# Substitutions in a minibinder against a DUF4369 domain-containing protein

Target, a DUF4369 domain-containing protein: MNFIKIHIKSILLCTFLLVSGNLVHAQLYPVPLAQRVSNAQVIIEGIVISHVSFWDDQHHNIYTSNIIEVYKVFKGSLSAAKVEIITEGGKVGNEMQTVTHSLKLKIGDVGIFTCNANNINKADDTINQGYASFRTYADLQGFLVYDITKMSATDPFNSYSDVKTNLYPAITGLTNEQVRTIKEVNLYQKAK

Starting binder: GPEVTVTVDIDGKTYPAQAEEYRYDPETGEWKIKLPDFLLREKDLTPGDLANKKVIVTIKFPED

The predicted pose of the binder on its target:
Amino acid sequence: MNFIKIHIKSILLCTFLLVSGNLVHAQLYPVPLAQRVSNAQVIIEGIVISHVSFWDDQHHNIYTSNIIEVYKVFKGSLSAAKVEIITEGGKVGNEMQTVTHSLKLKIGDVGIFTCNANNINKADDTINQGYASFRTYADLQGFLVYDITKMSATDPFNSYSDVKTNLYPAITGLTNEQVRTIKEVNLYQKAK
Amino acid sequence: GPEVTVTVDIDGKTYPAQAEEYRYDPETGEWKIKLPDFLLREKDLTPGDLANKKVIVTIKFPED
Repeated sequence: MNFIKIHIKSILLCTFLLVSGNLVHAQLYPVPLAQRVSNAQVIIEGIVISHVSFWDDQHHNIYTSNIIEVYKVFKGSLSAAKVEIITEGGKVGNEMQTVTHSLKLKIGDVGIFTCNANNINKADDTINQGYASFRTYADLQGFLVYDITKMSATDPFNSYSDVKTNLYPAITGLTNEQVRTIKEVNLYQKAK
Repeated sequence: GPEVTVTVDIDGKTYPAQAEEYRYDPETGEWKIKLPDFLLREKDLTPGDLANKKVIVTIKFPED
């Protein structure tokens, strides 16, 4: 029996019969933070504020257009308040695609994206037209998602227990660029 | 109700396949799809090979 795992947290279920052994836990190769920072053209911190799925212009694959409200720029010359990040998969009409190892974003997700220019064209080119458009480097590893209650960040292989103390300096030490604030926000919440 | 149609693209090659079993997981919002063993054997693939390949699953639901 073969189950193809649609999200990374479901991988263990999909392979139990074919393997007969216990061989599925190392399905991704880690991409070190240094490599992600080096290979990204733009690195931003922001929040996902909307998403909409679309067919590419060849009608081969479904992608999702995610709009990010930008808080900080860690690398690159970006000055826009909002950008587009394209991810793989989604649903258009009565058709749905899911892609292994793809990044899945939800409205309200906050974190740091390591990005390069988007090369996916939309069949409907009016969708989120006018935004600078990107893809993450290394797919799901190109996003360090925050737990805003704890102000910790994770990717599939790493965890940072205090974003401002442990993650920001890790990135700025690799970029040698000044962090630019596009929108000042208080990411640290007080107990109520 | 009407049946869904499933196709699988493995490493750029598309196969029309009826999954042996598929279900929706409401906790995660994910679909889990079991593929037939003969498809993997016919293409000389192992579970490890799938872990390192881009797999695209397209599900077409009946129209409303």

All structures and binding outcomes here were predicted by computer rather than measured.

## Round 1

Asp37Pro, Lys53Leu and Phe61Leu gave a predicted affinity comparable to that of the starting binder, the first template. Leu61 kept the backbone hydrogen bonds to target Asn94 but lost the ring's packing against target Lys91, and Leu53 lost a bond to target Thr100. New contacts with target Val24 and His25 may have compensated. The template stayed.

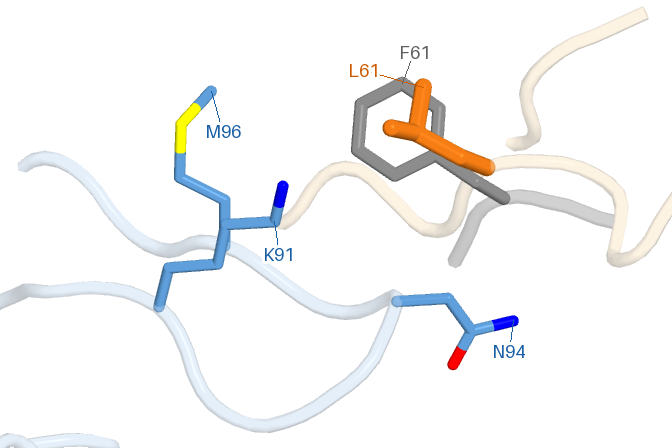
Phe61Leu near target Lys91, Asn94 and Met96, with the old side chain gray, the new orange and target residues blue. The close-ups each come from a single predicted structure, whose polar contacts are dashed; the text counts only contacts that most of the models share.

## Round 2

Following Glu21Ile, Arg23Ser and Asp37Val, the target was predicted to be bound about as well as by the template, which was retained. The original residues had at most grazed the target and their replacements made no lasting contact, suggesting that these charges contributed little.

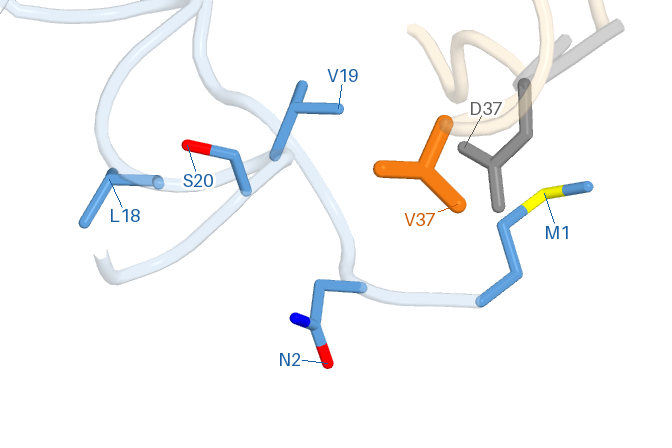
Asp37Val with target Met1, Asn2 and Leu18.

## Round 3

With Leu35Ile, Leu39Phe and Lys53Ala, the binder's modelled hold was essentially unchanged, and the template stood. In a different pose, helix position 35 exchanged target Asn2 and Ile4 for Val24. Phe39 found no steady partner, and Ala53 lost the bond to target Thr100.

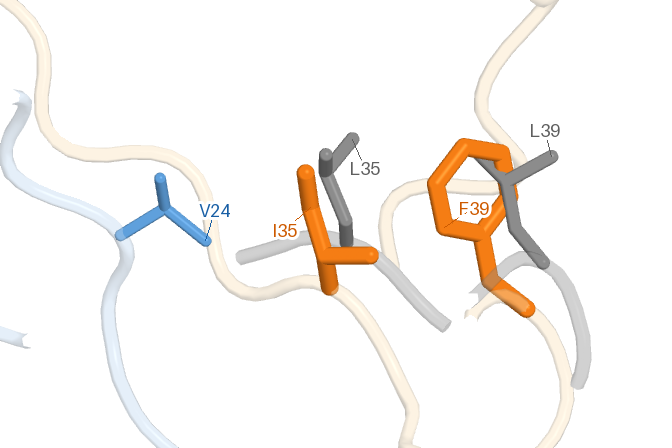
Leu35Ile and Leu39Phe with target Val24, the old binder overlaid on the new pose.

## Round 4

Lys34Arg, Asp37Glu and Ile56Phe were neutral for predicted binding and were not kept. Arg34 left the target's first three residues, while Glu37 remained peripheral. The larger Phe56 preserved packing against target Gln97 and Val99 and also reached Asn61, perhaps offsetting that loss.

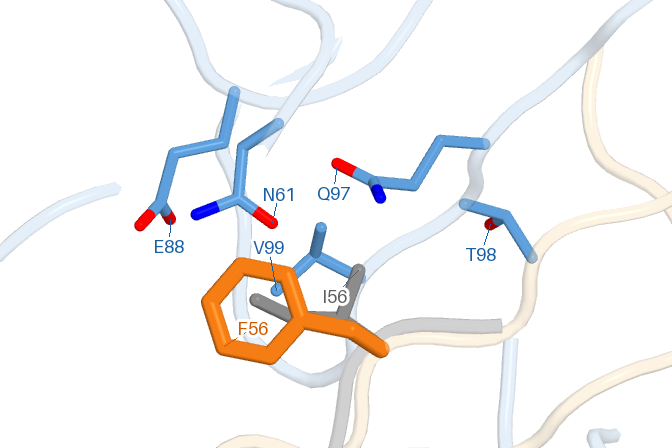
Ile56Phe beside target Asn61, Gln97 and Val99.

## Round 5

The variant carrying Glu30Phe, Lys32Arg and Phe61Val had lower computed affinity than the template. Phe30 traded a hydrogen bond with target His7 for packing against Leu13 and Thr15, and Arg32 met target Leu17. Val61 no longer reached target Lys91, but the His7 and Lys91 contacts had also vanished harmlessly in round 1, leaving the cause unclear.

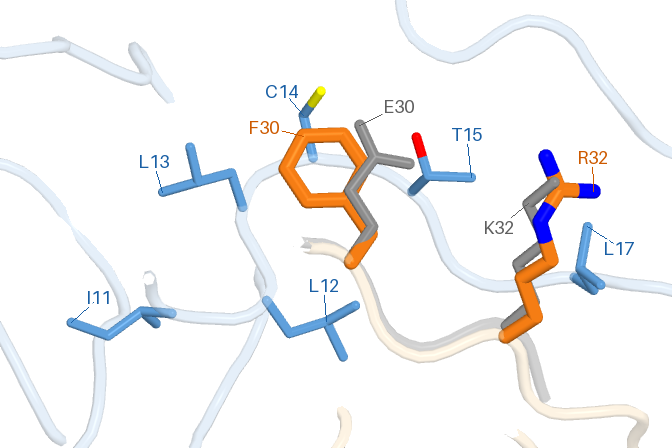
Glu30Phe and Lys32Arg near target Leu13, Thr15 and Leu17, with the old binder overlaid.

## Round 6

After Lys32Arg, Asp37Gln and Lys54Asp, the target was expected to be bound less well than by the template. No reliable pose emerged. Loop residue Lys54 had formed a salt bridge with target Glu88, so reversing its charge plausibly introduced repulsion, although that substitution was not tested alone.

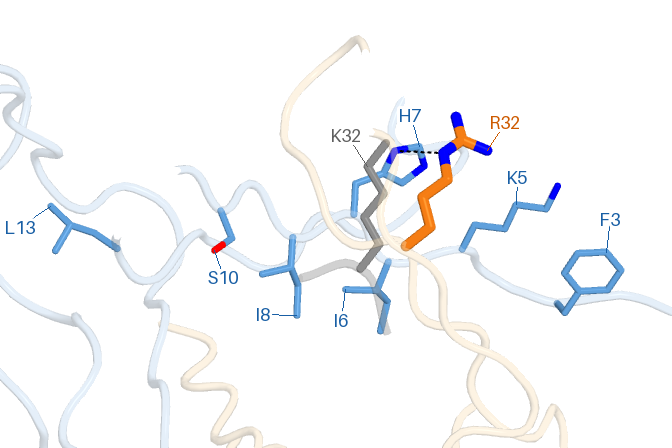
Lys32Arg with target Phe3, Lys5 and His7.

## Round 7

With Val55Glu, Ile59Met and Phe61Val, the predicted hold loosened. The binder could not be placed with confidence. All three original residues had paired with the target backbone, at Thr100, Met96 and Asn94 respectively. A carboxylate may have been ill suited to the site where Val55 had rested against target Ile4 and Thr100.

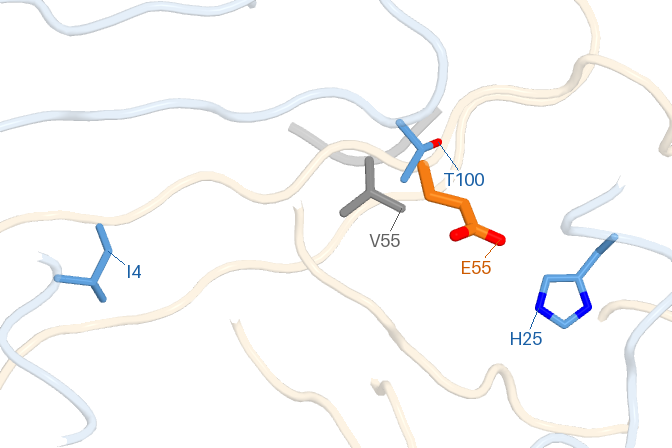
Val55Glu with target Ile4, His25 and Thr100.

## Round 8

Asp37Pro, Ala51Asp and Ile59Val amounted to a draw in predicted binding, leaving the template in place. Pro37 met target Ser20, Asp51 hydrogen-bonded to target Gln27 and Tyr29, and Val59 added packing against target Met96. These contacts arose in a different pose and brought no net advantage.

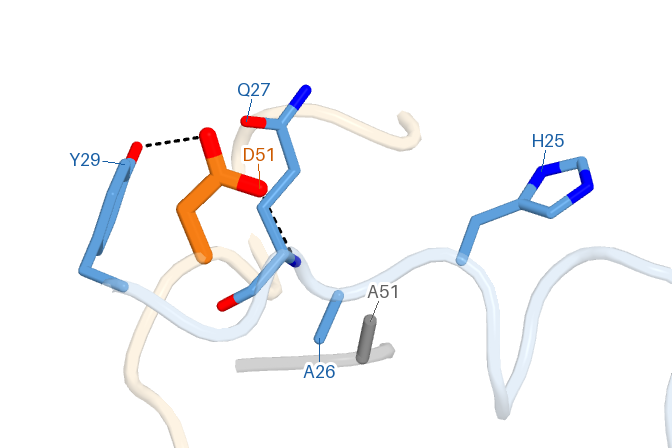
Ala51Asp near target Gln27 and Tyr29, with the old binder overlaid.

## Round 9

Glu30Ser, Asp37Gln and Ile56Ser decreased modelled affinity relative to the template. No dependable pose was found. Glu30 had bonded to target His7, and Ile56 had covered target Gln97 and Val99. Small, polar serines may have replaced neither interaction.

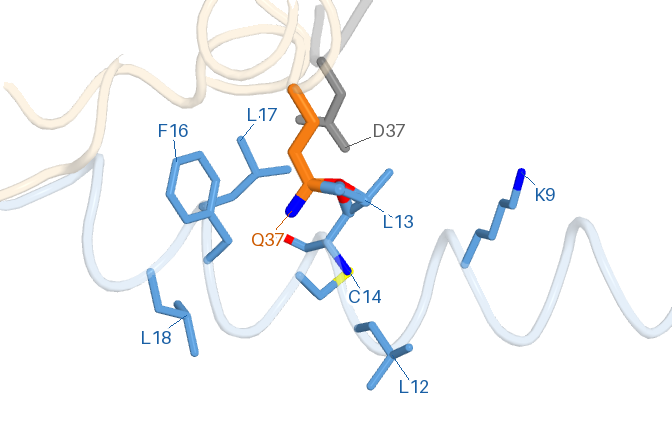
Asp37Gln with target Leu12, Leu13 and Leu18.

## Round 10

Following Val57Ile, Lys60Pro and Phe61Gln, predicted binding was poorer than the template's. The pose was unresolved. The original residues had lain along target Thr98, Glu95 and Asn94. Proline restricts the backbone and lacks an amide hydrogen, so it may have distorted this strand pairing.

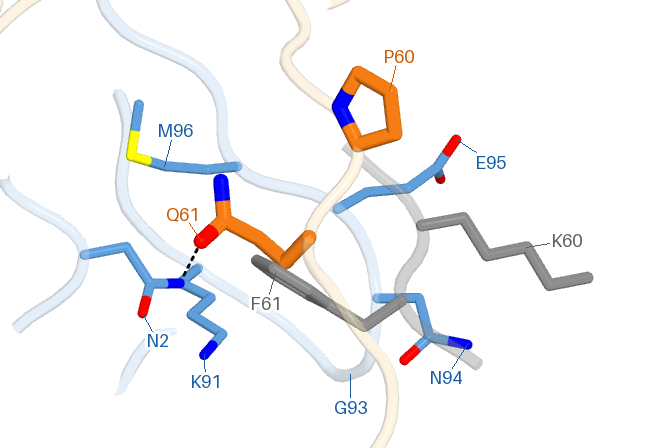
Phe61Gln and Lys60Pro with target Lys91, Asn94 and Glu95.

## Round 11

With Ile33Val, Pro36Asp and Ile59Phe, the computed hold tightened greatly, and this variant became the template. Phe59 kept the backbone bond to target Met96 and added packing against it, a natural pairing of an aromatic ring with a polarizable thioether. Val33 lost the backbone bond to target Ile4, and Asp36 had no stable contact.

As the pose shifted, binder Lys54 gained a second salt bridge, to target Asp139, despite approaching the positive Arg135. Met96 packing and the Asp139 bridge had appeared separately in rounds 8 and 4 without net benefit, so the ring or the combination may have mattered.

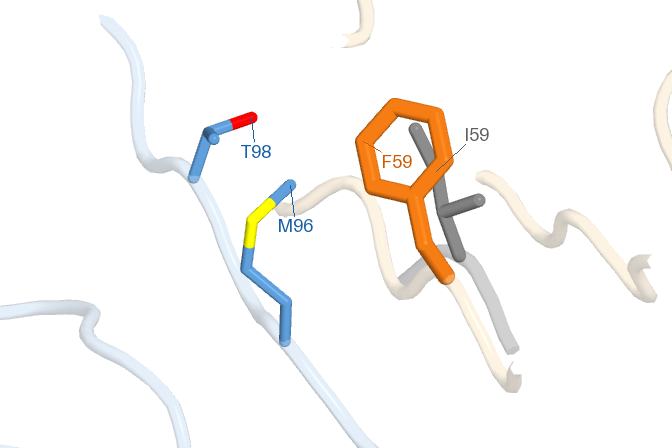
Ile59Phe beside target Met96 and Thr98.

## Round 12

Asp37Pro, Lys53Ala and Val55Ser were a setback for predicted binding against the new template. Ser55 kept the backbone bonds to target Thr100 but lost valine's packing, and binder Phe61 slipped off target Lys91. Either loss may have contributed, whereas positions 37 and 53 had little contact to lose.

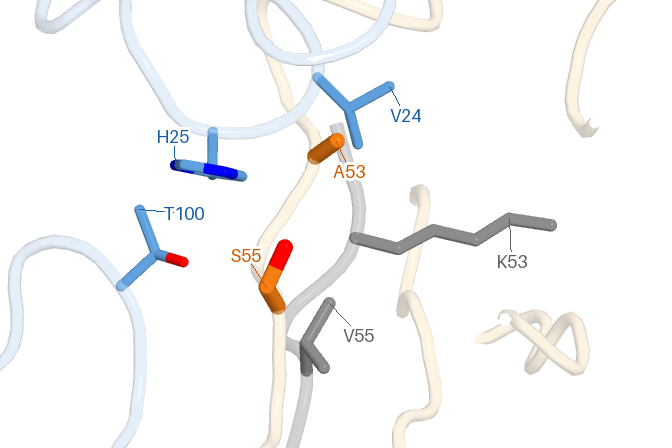
Val55Ser and Lys53Ala with target Val24, His25 and Thr100.

## Round 13

The Lys32Gln, Thr58Asp and Lys60Tyr variant fell far below the template in predicted affinity. Asp58 still bonded to target Gln97 but brought negative charge close to Glu95, just as Tyr60 removed the lysine that had lain against that glutamate. Repulsion was a likely result. The bridge to target Asp139 and packing against Lys91 also disappeared.

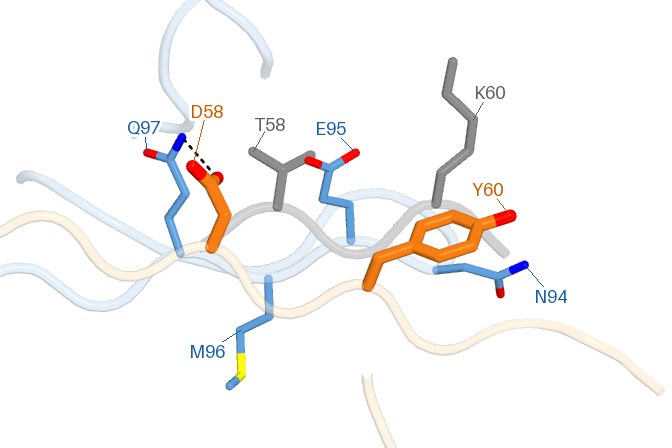
Thr58Asp and Lys60Tyr beside target Asn94, Glu95 and Gln97.

## Round 14

After Ala51Ile, Ile56Met and Lys60Arg, the target was predicted to be bound far more weakly than by the template. Local contacts did not explain this: Ile51 brushed target Gln27, while Met56 and Arg60 kept their predecessors' partners. The shifted pose did, however, cost binder Phe61 its packing against target Lys91 and Asn94.

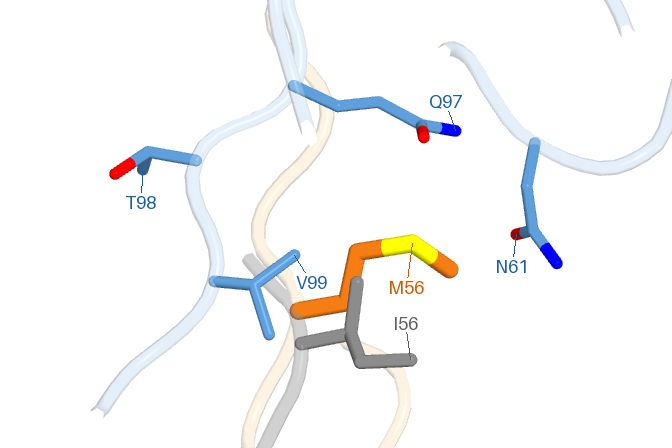
Ile56Met near target Asn61, Gln97 and Val99, with the old binder overlaid.

## Round 15

With Leu39Tyr, Asn52Asp and Phe61Met, the modelled hold loosened sharply. Positions 39 and 52 had little or no contact before or after. In a different pose, Met61 retained backbone bonds to target Asn94 but lost packing there and at Lys91, suggesting that a flexible chain replaced the flat ring poorly.

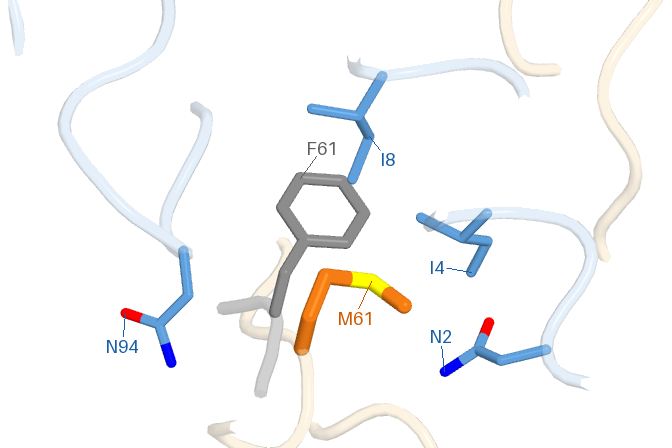
Phe61Met with target Asn2, Ile4 and Asn94, the old binder overlaid.

## Round 16

Leu50Ala, Ala51Leu and Glu63Gln were a winning set for predicted binding and gave the next template. Leu51 reached target Gln27, which alanine had not steadily touched in the preceding template. Gln63 settled against target Asn94, perhaps because a neutral amide was easier to accommodate beside the acidic Glu95. Position 50 stayed outside the interface, so the gain plausibly came from the two new loop contacts.

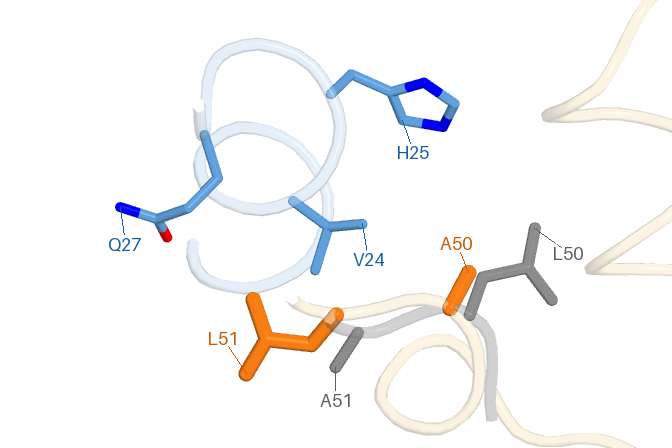
Ala51Leu and Leu50Ala with target Val24, His25 and Gln27.

## Round 17

Ala50Leu, Lys53Ala and Val55Ser lowered computed affinity relative to this template. Contacts at positions 50 and 53 remained negligible. As in round 12, Ser55 lost packing against target Thr100, and binder Phe61 parted from target Lys91.

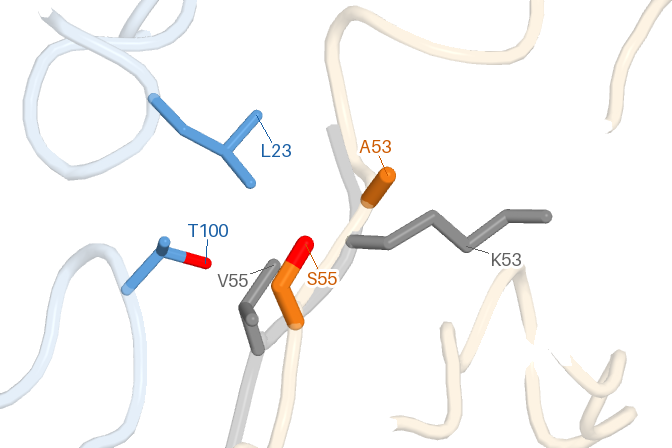
Val55Ser and Lys53Ala with target Leu23 and Thr100.

## Round 18

Following Leu35Ile, Ala50Leu and Val55Ser, predicted binding was much worse than the template's. Ile35 only grazed target Val19, and Leu50 had no steady partner. Ser55 packed against target Thr100 this time, so loss of that contact could not explain every serine variant. All three did separate binder Phe61 from target Lys91, hinting at a change in how the strand was seated.

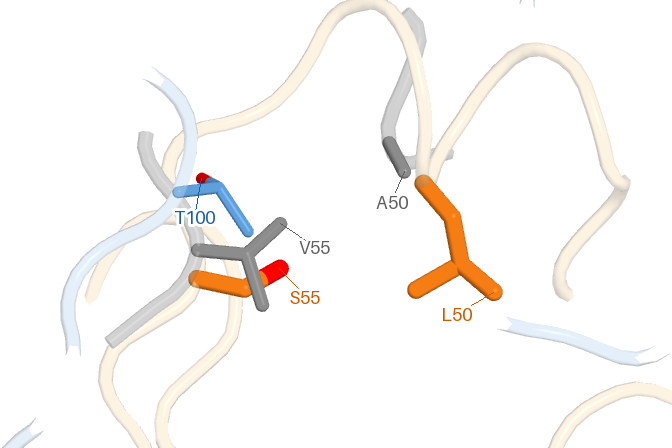
Val55Ser and Ala50Leu with target Thr100, the old binder overlaid.

## The final design and the target's preferences

The best design came from round 16 and was predicted to bind far better than the starting binder. It carried Ile33Val, Pro36Asp, Leu50Ala, Ala51Leu, Ile59Phe and Glu63Gln.

Final binder: GPEVTVTVDIDGKTYPAQAEEYRYDPETGEWKVKLDDFLLREKDLTPGDALNKKVIVTFKFPQD

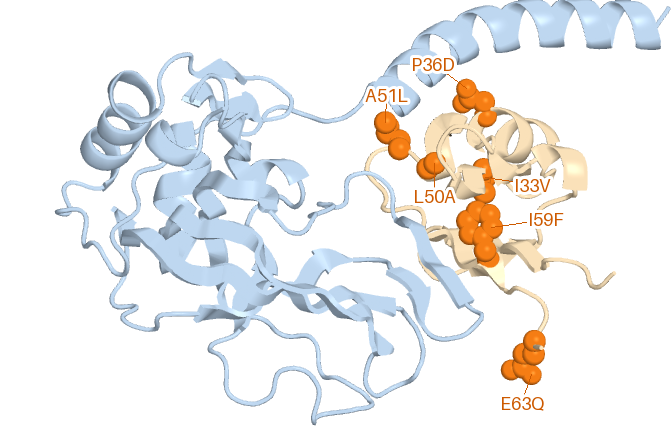
The final complex, with the target pale blue, the binder pale orange and substituted side chains as orange spheres.

The predictions favored pairing the backbone of binder residues 55 to 61 with the target from Thr100 back to Asn94. Because substitutions came in groups, individual side-chain preferences remained inferences. These were branched hydrophobic residues at binder positions 55 to 57, and aromatic rings at 59 and 61 against target Met96 and Lys91. Among polar residues, Lys54 suited target Glu88 and Asp139, Thr58 suited target Gln97, and Lys60 suited target Glu95. At the flanks, Leu51 and Gln63 added packing against target Gln27 and Asn94.

The predictions disfavored binders with an acidic residue at 54, 55 or 58, serine at 55 or 56, or proline at 60. Leucine at 61 was tolerated early, but once Phe59 was present, every variant that lost the packing against target Lys91 was predicted to bind more weakly.